The target is cytidine deaminase from Chloroflexota.

Target sequence: MEITQEEKAELIQRALEARKYVYAPYSNYAVGAALLTESGDIFHGVNVENASYPLSMCAERNAVFKSISRGHKKFKAIVVATENGGSPCGACRQVLSEFGLHTLVITVNGEGQPTLETTVGDLLPDAFRPQDLPTV

Starting minibinder: DSPEELAERAVKKVLRRVKREYLKGEPYKPVVQWEYDSATLFILTKDAMFMLDIAPEEEGVFRVVMLISYLDGGEFLEEFFVDLNKDN

Predicted starting complex, target first:
């Protein structure tokens, strides 16, 4: 599913602005995310680090949590903004895959320039699926 | 109050409730992501991360969806409401 240039520009702007709310005292690496639902709603998230590192929350998962908590389970696109335009981590790719492989993933750098435009499916071609869980 | 001021009051009331019911004097760090009329509240402790979506439900009432992730992998999900016109 494609998004309009206006939608893309708004998502980029929101992902960049969200970074001002990050809590990243250990890495000093700010990540902002903006998630567009199929209904046209936008939810943004930021990374929040914890001294107990396994408890840290990535920006993408934060945005997904907000969307789901408000009843929106179908996604069109997510923009992830970092200083250098890095890709989502494997755990975040897995979380996104639960809600569809067609979701667009756009990464941008600190100036808002796209560095990657793809889908969740292309980032995670052998996605873990519920039928791959062992049965008891 | 403006939507932003109502959200600030809601966050304070939610934090008081979480402190009372879950934190029990434990050291913690609140982190807030503000929106126009809502907020996401994170509460960082040594062994848990609280993530709370705080959004208006109706006049003076906020719906809160709370996820607590524990260091041991356990998770707890709760929904509750905060009424700005009540003392609780």

Every structure and binding effect described here is a computational prediction, not a measurement.

## Mutant 1: E35D/F42G

When introduced into the starting binder, E35D/F42G was predicted to impair binding severely. Binder Glu35 had lain against target His44 and formed a salt bridge with Lys66, while binder Phe42 had covered target Val48 and Asn62. The mutant could not be placed reliably on the target. Shortening the acid, removing the aromatic ring, or both could have been responsible.

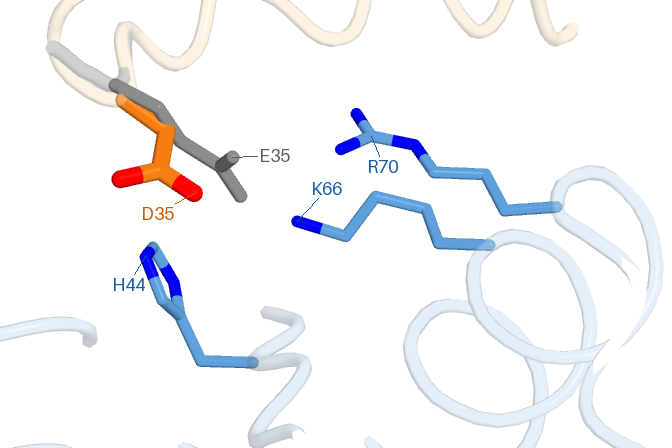
E35D overlaid on the earlier pose near target His44, Lys66 and Arg70, with the old side chain gray, the new one orange and target residues blue. The close-ups each come from a single predicted structure, whose polar contacts are dashed; the discussion ignores those that don't recur across predictions.

## Mutant 2: Y36D

Predicted binding by the Y36D mutant surpassed that of the starting design, making it the current lead. Neither tyrosine nor aspartate at this binder loop position made a lasting contact with the target, so the contacts did not explain the gain.

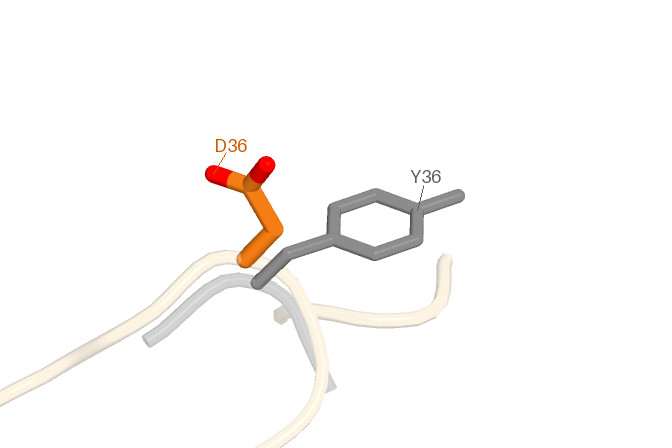
Y36D, with no target residue near enough to be drawn.

## Mutant 3: F42L/M51E

Relative to the current lead, F42L/M51E made the modelled interaction far weaker. Binder Phe42 on strand 2 and Met51 on strand 3 had together covered target Val48, Met57, Asn62 and Phe65, and no dependable complex emerged without them. Burying a carboxylate on this largely nonpolar patch was probably costly, although the smaller leucine may also have contributed.

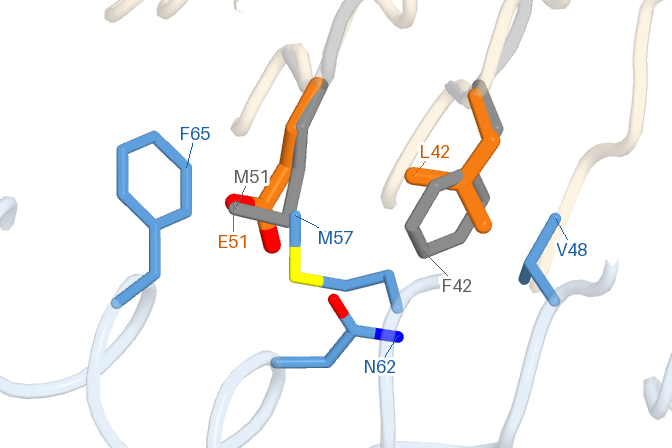
F42L/M51E overlaid on the earlier pose, with target Val48, Met57, Asn62 and Phe65.

## Mutant 4: V32G/F42M

Predicted affinity for the V32G/F42M mutant went down sharply, and its position on the target became uncertain. Binder Val32 had only grazed target Tyr21, but glycine forms sheets poorly and may have loosened strand 1. Methionine may also have been an inadequate substitute for the rigid ring against target Val48 and Asn62.

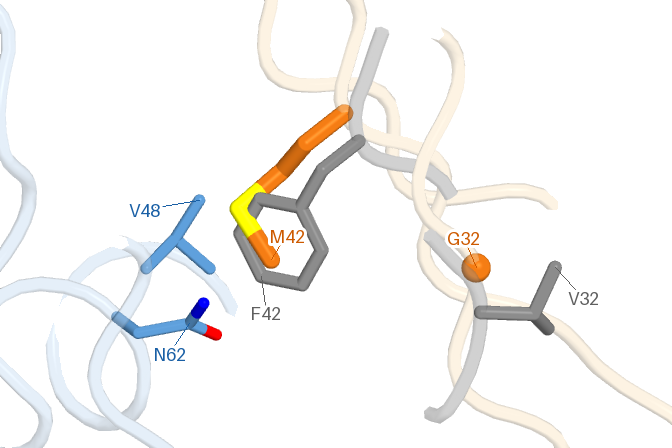
V32G/F42M, with target Val48 and Asn62.

## Mutant 5: L44I/D47N

After L44I/D47N, the computed affinity was higher, and both swaps joined Y36D in the current lead. On binder strand 2, Ile44 kept the leucine's contacts with target Tyr23 and Val48 and also reached Asn50. Binder loop residue 47 merely brushed target Leu55 before and after, while binder Glu35 gained a hydrogen bond to target His44. The β-branched isoleucine plausibly suited the strand, but neither swap was tested alone.

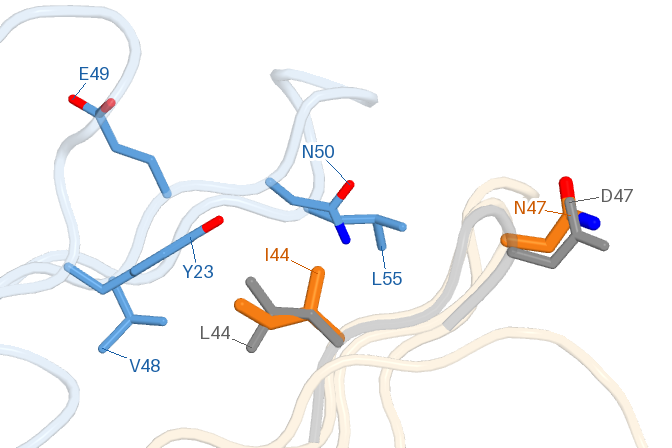
L44I/D47N, with target Tyr23, Val48, Asn50 and Leu55.

## Mutant 6: L67N/E75Q

The L67N/E75Q swaps were judged highly detrimental to predicted binding. On binder strand 4, Asn67 still met target Phe65, but offered the ring a polar amide, and nearby binder Val65 lost its own contact with it. On strand 5, neutralizing binder Glu75 removed a salt bridge to target Arg61. Binder Ile44 also drew away from target Asn50. Poorer nonpolar packing and the missing charge pair were both plausible causes.

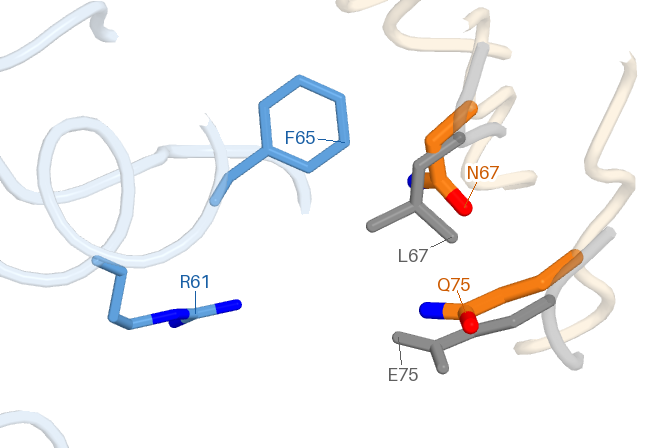
L67N/E75Q, with target Arg61 and Phe65.

## Mutant 7: S38R/K46F

Introducing S38R/K46F was predicted to impair binding greatly. Binder Ser38, on strand 2, had hydrogen-bonded to target Arg70, and arginine there brought two positive charges together, probably unfavorably. In the binder loop, Phe46 retained the bond to target Ser52, which ran through the backbone. Binder Trp34, Glu35 and Ala55 lost contacts with target Tyr21, His44 and Arg70, respectively, although binder Gln33 gained a hydrogen bond to target Lys66. The effects of the two swaps could not be separated.

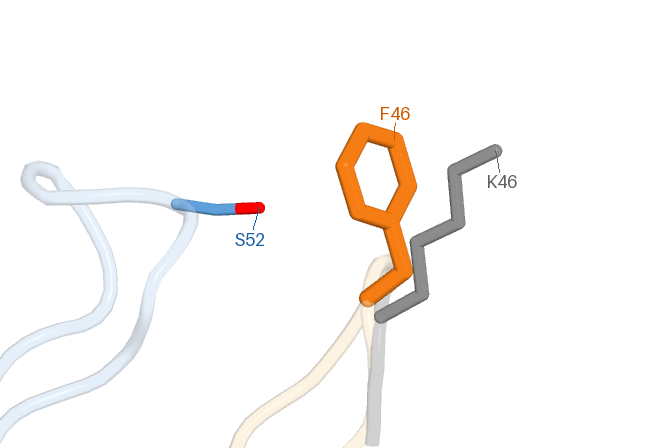
K46F, with target Ser52.

## Mutant 8: A48S

Modelled binding by the A48S mutant resembled that of the current lead, which was therefore retained. Binder Ala48, on strand 3, had made only glancing contact with target Asn50 and Leu55. Serine brought a backbone hydrogen bond to that asparagine. Such a bond may yield little net benefit when it replaces bonds to water.

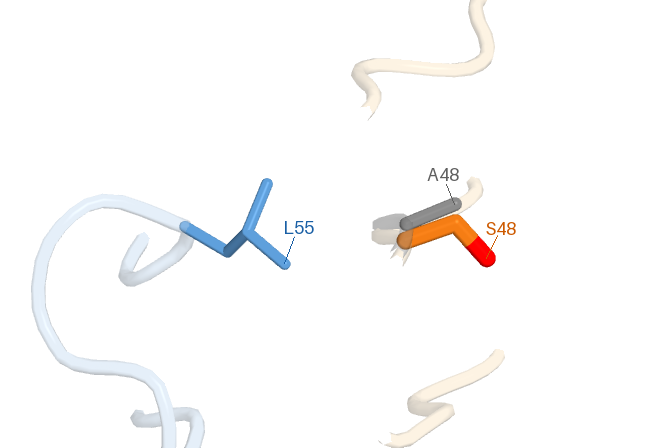
A48S, with target Leu55.

## Mutant 9: A48S/S69E

Relative to the current lead, A48S/S69E made the predicted interaction stronger, and both swaps were carried forward. Binder Ser69, on strand 4, had scarcely reached target Leu55 and Arg61. The longer glutamate rested against target Met57 and formed a salt bridge with Arg61, while binder Ser48 again bonded to target Asn50. Elsewhere, binder Asp53 gained contact with target Lys66, and binder Met51 left target Asn62. Because A48S alone had been neutral, the glutamate most likely supplied the gain.

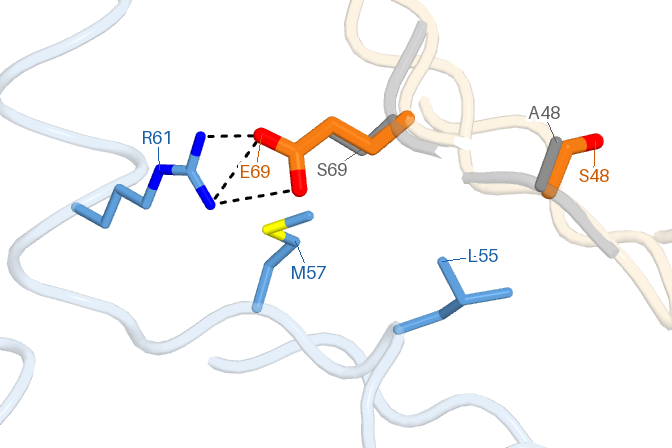
A48S/S69E, with target Leu55, Met57 and Arg61.

## Mutant 10: D53W/E69D

Predicted affinity for the D53W/E69D mutant fell steeply. Binder Asp53, on strand 3, had sat among target Phe65, Lys66 and Ser69 and paired with Arg70. Tryptophan touched target Phe43, Lys66 and Arg70 but could form no salt bridge, and surrounding contacts shifted, with binder Ser38 losing its bond to target Arg70. Binder Asp69 kept the bridge to target Arg61 but no longer reached Met57. Either swap could have accounted for the decline.

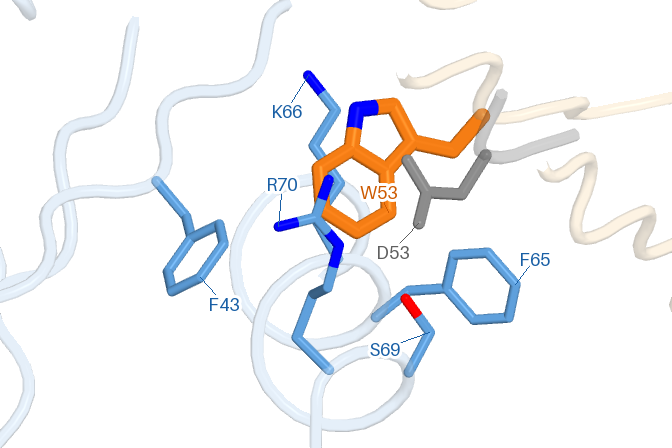
D53W, with target Phe43, Phe65, Lys66, Ser69 and Arg70.

## Mutant 11: M49L/E69M

After M49L/E69M, the expected affinity was much lower. Binder Met49, on strand 3, had spanned target Val48, Leu55 and Met57, whereas leucine reached only the last. Binder Met69 still lay against target Met57 but lacked the charge to pair with Arg61. Binder Ile44 lost its packing against target Asn50, and the backbone bonds from binder Thr45 and Lys46 to target Asn50 and Ser52 disappeared, suggesting that this edge had loosened.

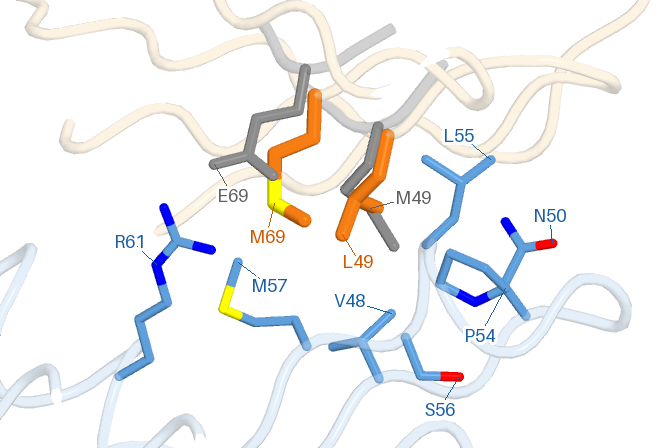
M49L/E69M, with target residues including Val48, Asn50, Leu55, Met57 and Arg61.

## Mutant 12: I44E/M51W

For I44E/M51W, the computed verdict was strongly unfavorable, and no credible binding mode was found. Binder Ile44 had fitted against target Tyr23, Val48 and Asn50, and binder Met51 against target Met57 and Phe65. A partly buried charge at the first site or excessive bulk at the second could have disrupted the fit.

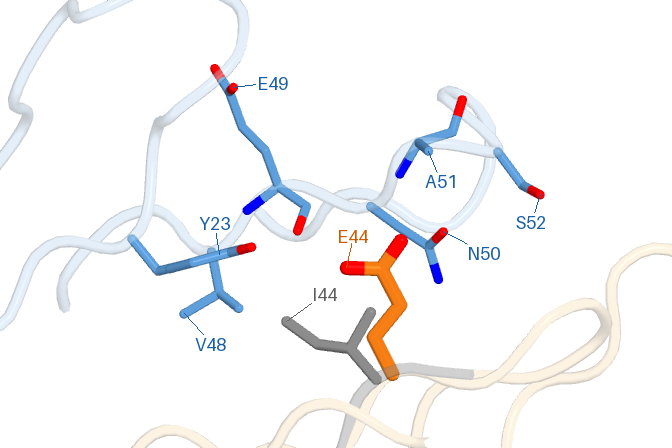
I44E overlaid on the earlier pose, with target Tyr23 and Val48 through Ser52.

## Mutant 13: F42M/R63M

When introduced into the current lead, F42M/R63M greatly impaired modelled binding. Binder Met42 still contacted target Val48 and Asn62, but replacing binder Arg63 on strand 4 removed a hydrogen bond to the backbone of target Ser69. Binder Glu35 and Asp53 also stopped packing against target Lys66, as did binder Glu69 against target Met57. The lost hydrogen bond offered one explanation, but F42M had also appeared in mutant 4 and could not be assumed harmless.

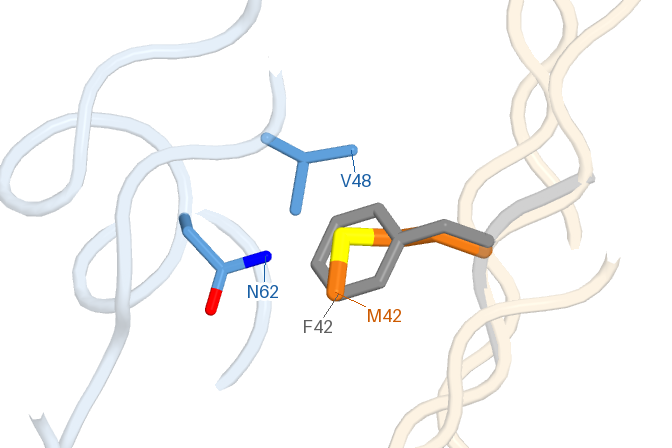
F42M, with target Val48 and Asn62.

## Mutant 14: M49L

Predicted binding by the M49L mutant trailed far behind that of the current lead. Leucine again touched target Met57 while missing Val48 and Leu55. Binder Ile44, Thr45 and Ser48 all lost contacts with target Asn50, and a new hydrogen bond from binder Gln33 to target Asn62 did not compensate. This swap was thus damaging even without E69M. Hydrophobicity alone seemed insufficient, with the site apparently requiring the reach and flexibility of unbranched methionine.

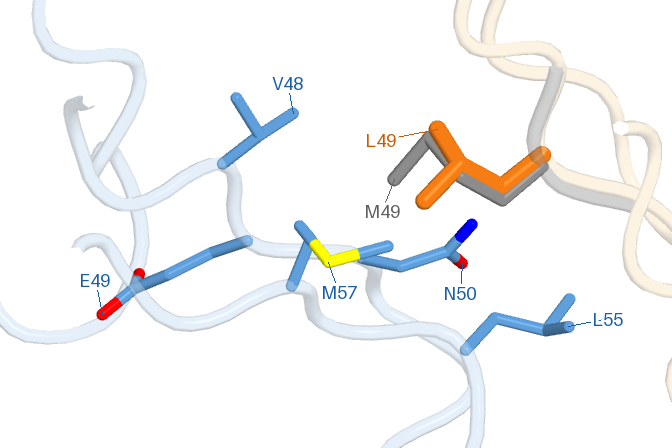
M49L, with target Val48, Asn50, Leu55 and Met57.

## Mutant 15: Q33S

Compared with the current lead, Q33S strengthened the computed interaction, and the swap was kept. On binder strand 1, Gln33 had lain against target Tyr21, His44 and Gly45 and bonded to the histidine's backbone. Serine still touched target Tyr21 and hydrogen-bonded to His44. Nearby, binder Glu35 gained a salt bridge to target Arg14, contact with Phe43 and a bond to the His44 backbone. The smaller residue may have made room for these interactions, which apparently outweighed lost contacts from binder Glu35 and Thr40 to target Lys66, and from binder Met49 to target Met57.

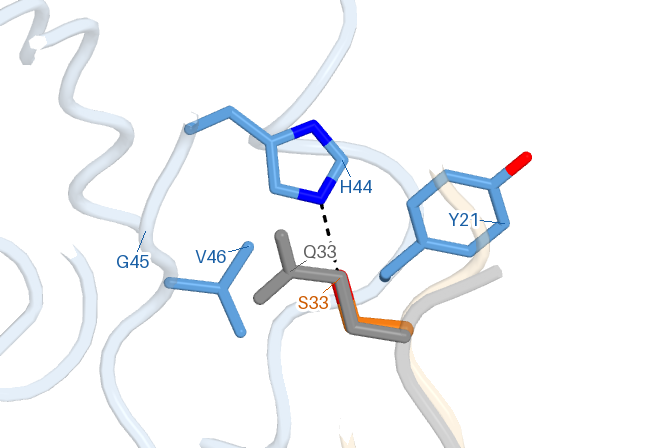
Q33S, with target Tyr21, His44, Gly45 and Val46.

## Mutant 16: N47F/M49Y

Predicted affinity for the N47F/M49Y mutant dropped sharply, and the complex could not be modelled with confidence. Binder Asn47 had only skimmed target Leu55, whereas binder Met49 had nestled against target Val48 and Leu55. A rigid tyrosine may have fitted poorly where even leucine was unsuitable, although the new phenylalanine in the loop could have shared the blame.

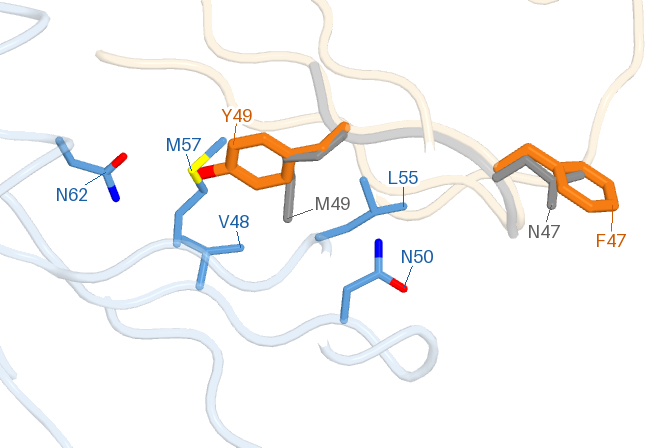
N47F/M49Y, with target Val48, Asn50, Leu55, Met57 and Asn62.

## The resulting design

The best design was mutant 15, which carried Q33S/Y36D/L44I/D47N/A48S/S69E. It was predicted to bind far better than the starting design, and its interface was modelled with confidence.

Final sequence: DSPEELAERAVKKVLRRVKREYLKGEPYKPVVSWEDDSATLFIITKNSMFMLDIAPEEEGVFRVVMLIEYLDGGEFLEEFFVDLNKDN

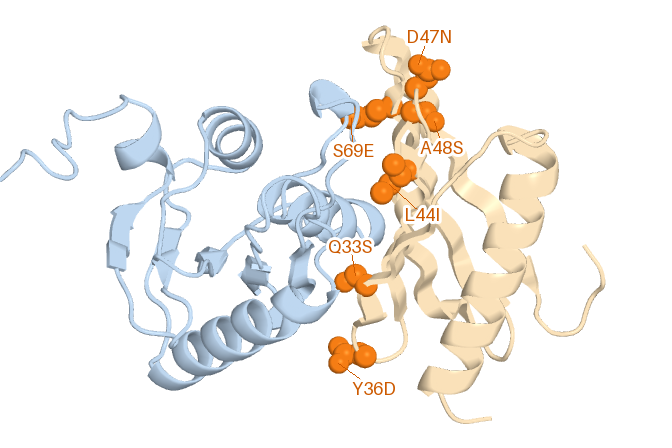
The whole final complex, with the target pale blue, the binder pale orange and side chains that differ from the start as orange spheres.

The predictions favored a binder sheet with a nonpolar center. Binder Phe42, Ile44, Met49 and Met51 covered the target surface around Tyr23, Val48, Leu55, Met57 and Asn62, and binder Met51, Val65 and Leu67 met target Phe65. The case for methionine at binder position 49 was the most direct, since the other central positions tested were changed only in pairs. Alongside them, binder Thr45, Lys46 and Ser48 held target Asn50 and Ser52 through backbone hydrogen bonds.

Around this center, the predictions favored acids facing the target's basic residues: binder Glu35 toward target Arg14 and Lys66, binder Asp53 toward target Arg70, and binder Glu69 toward target Arg61. In the final model, binder Asp36 also paired with target Arg14, a contact not seen when it was introduced. Small polar serines suited binder positions 33 and 38, and binder Arg63 supplied a bond to the target backbone. The changes to avoid, judging mostly from paired swaps, were glycine in the strands, charged or polar groups in the nonpolar center, branched or bulky replacements for its methionines, a positive charge beside target Arg70, and the removal of established salt bridges.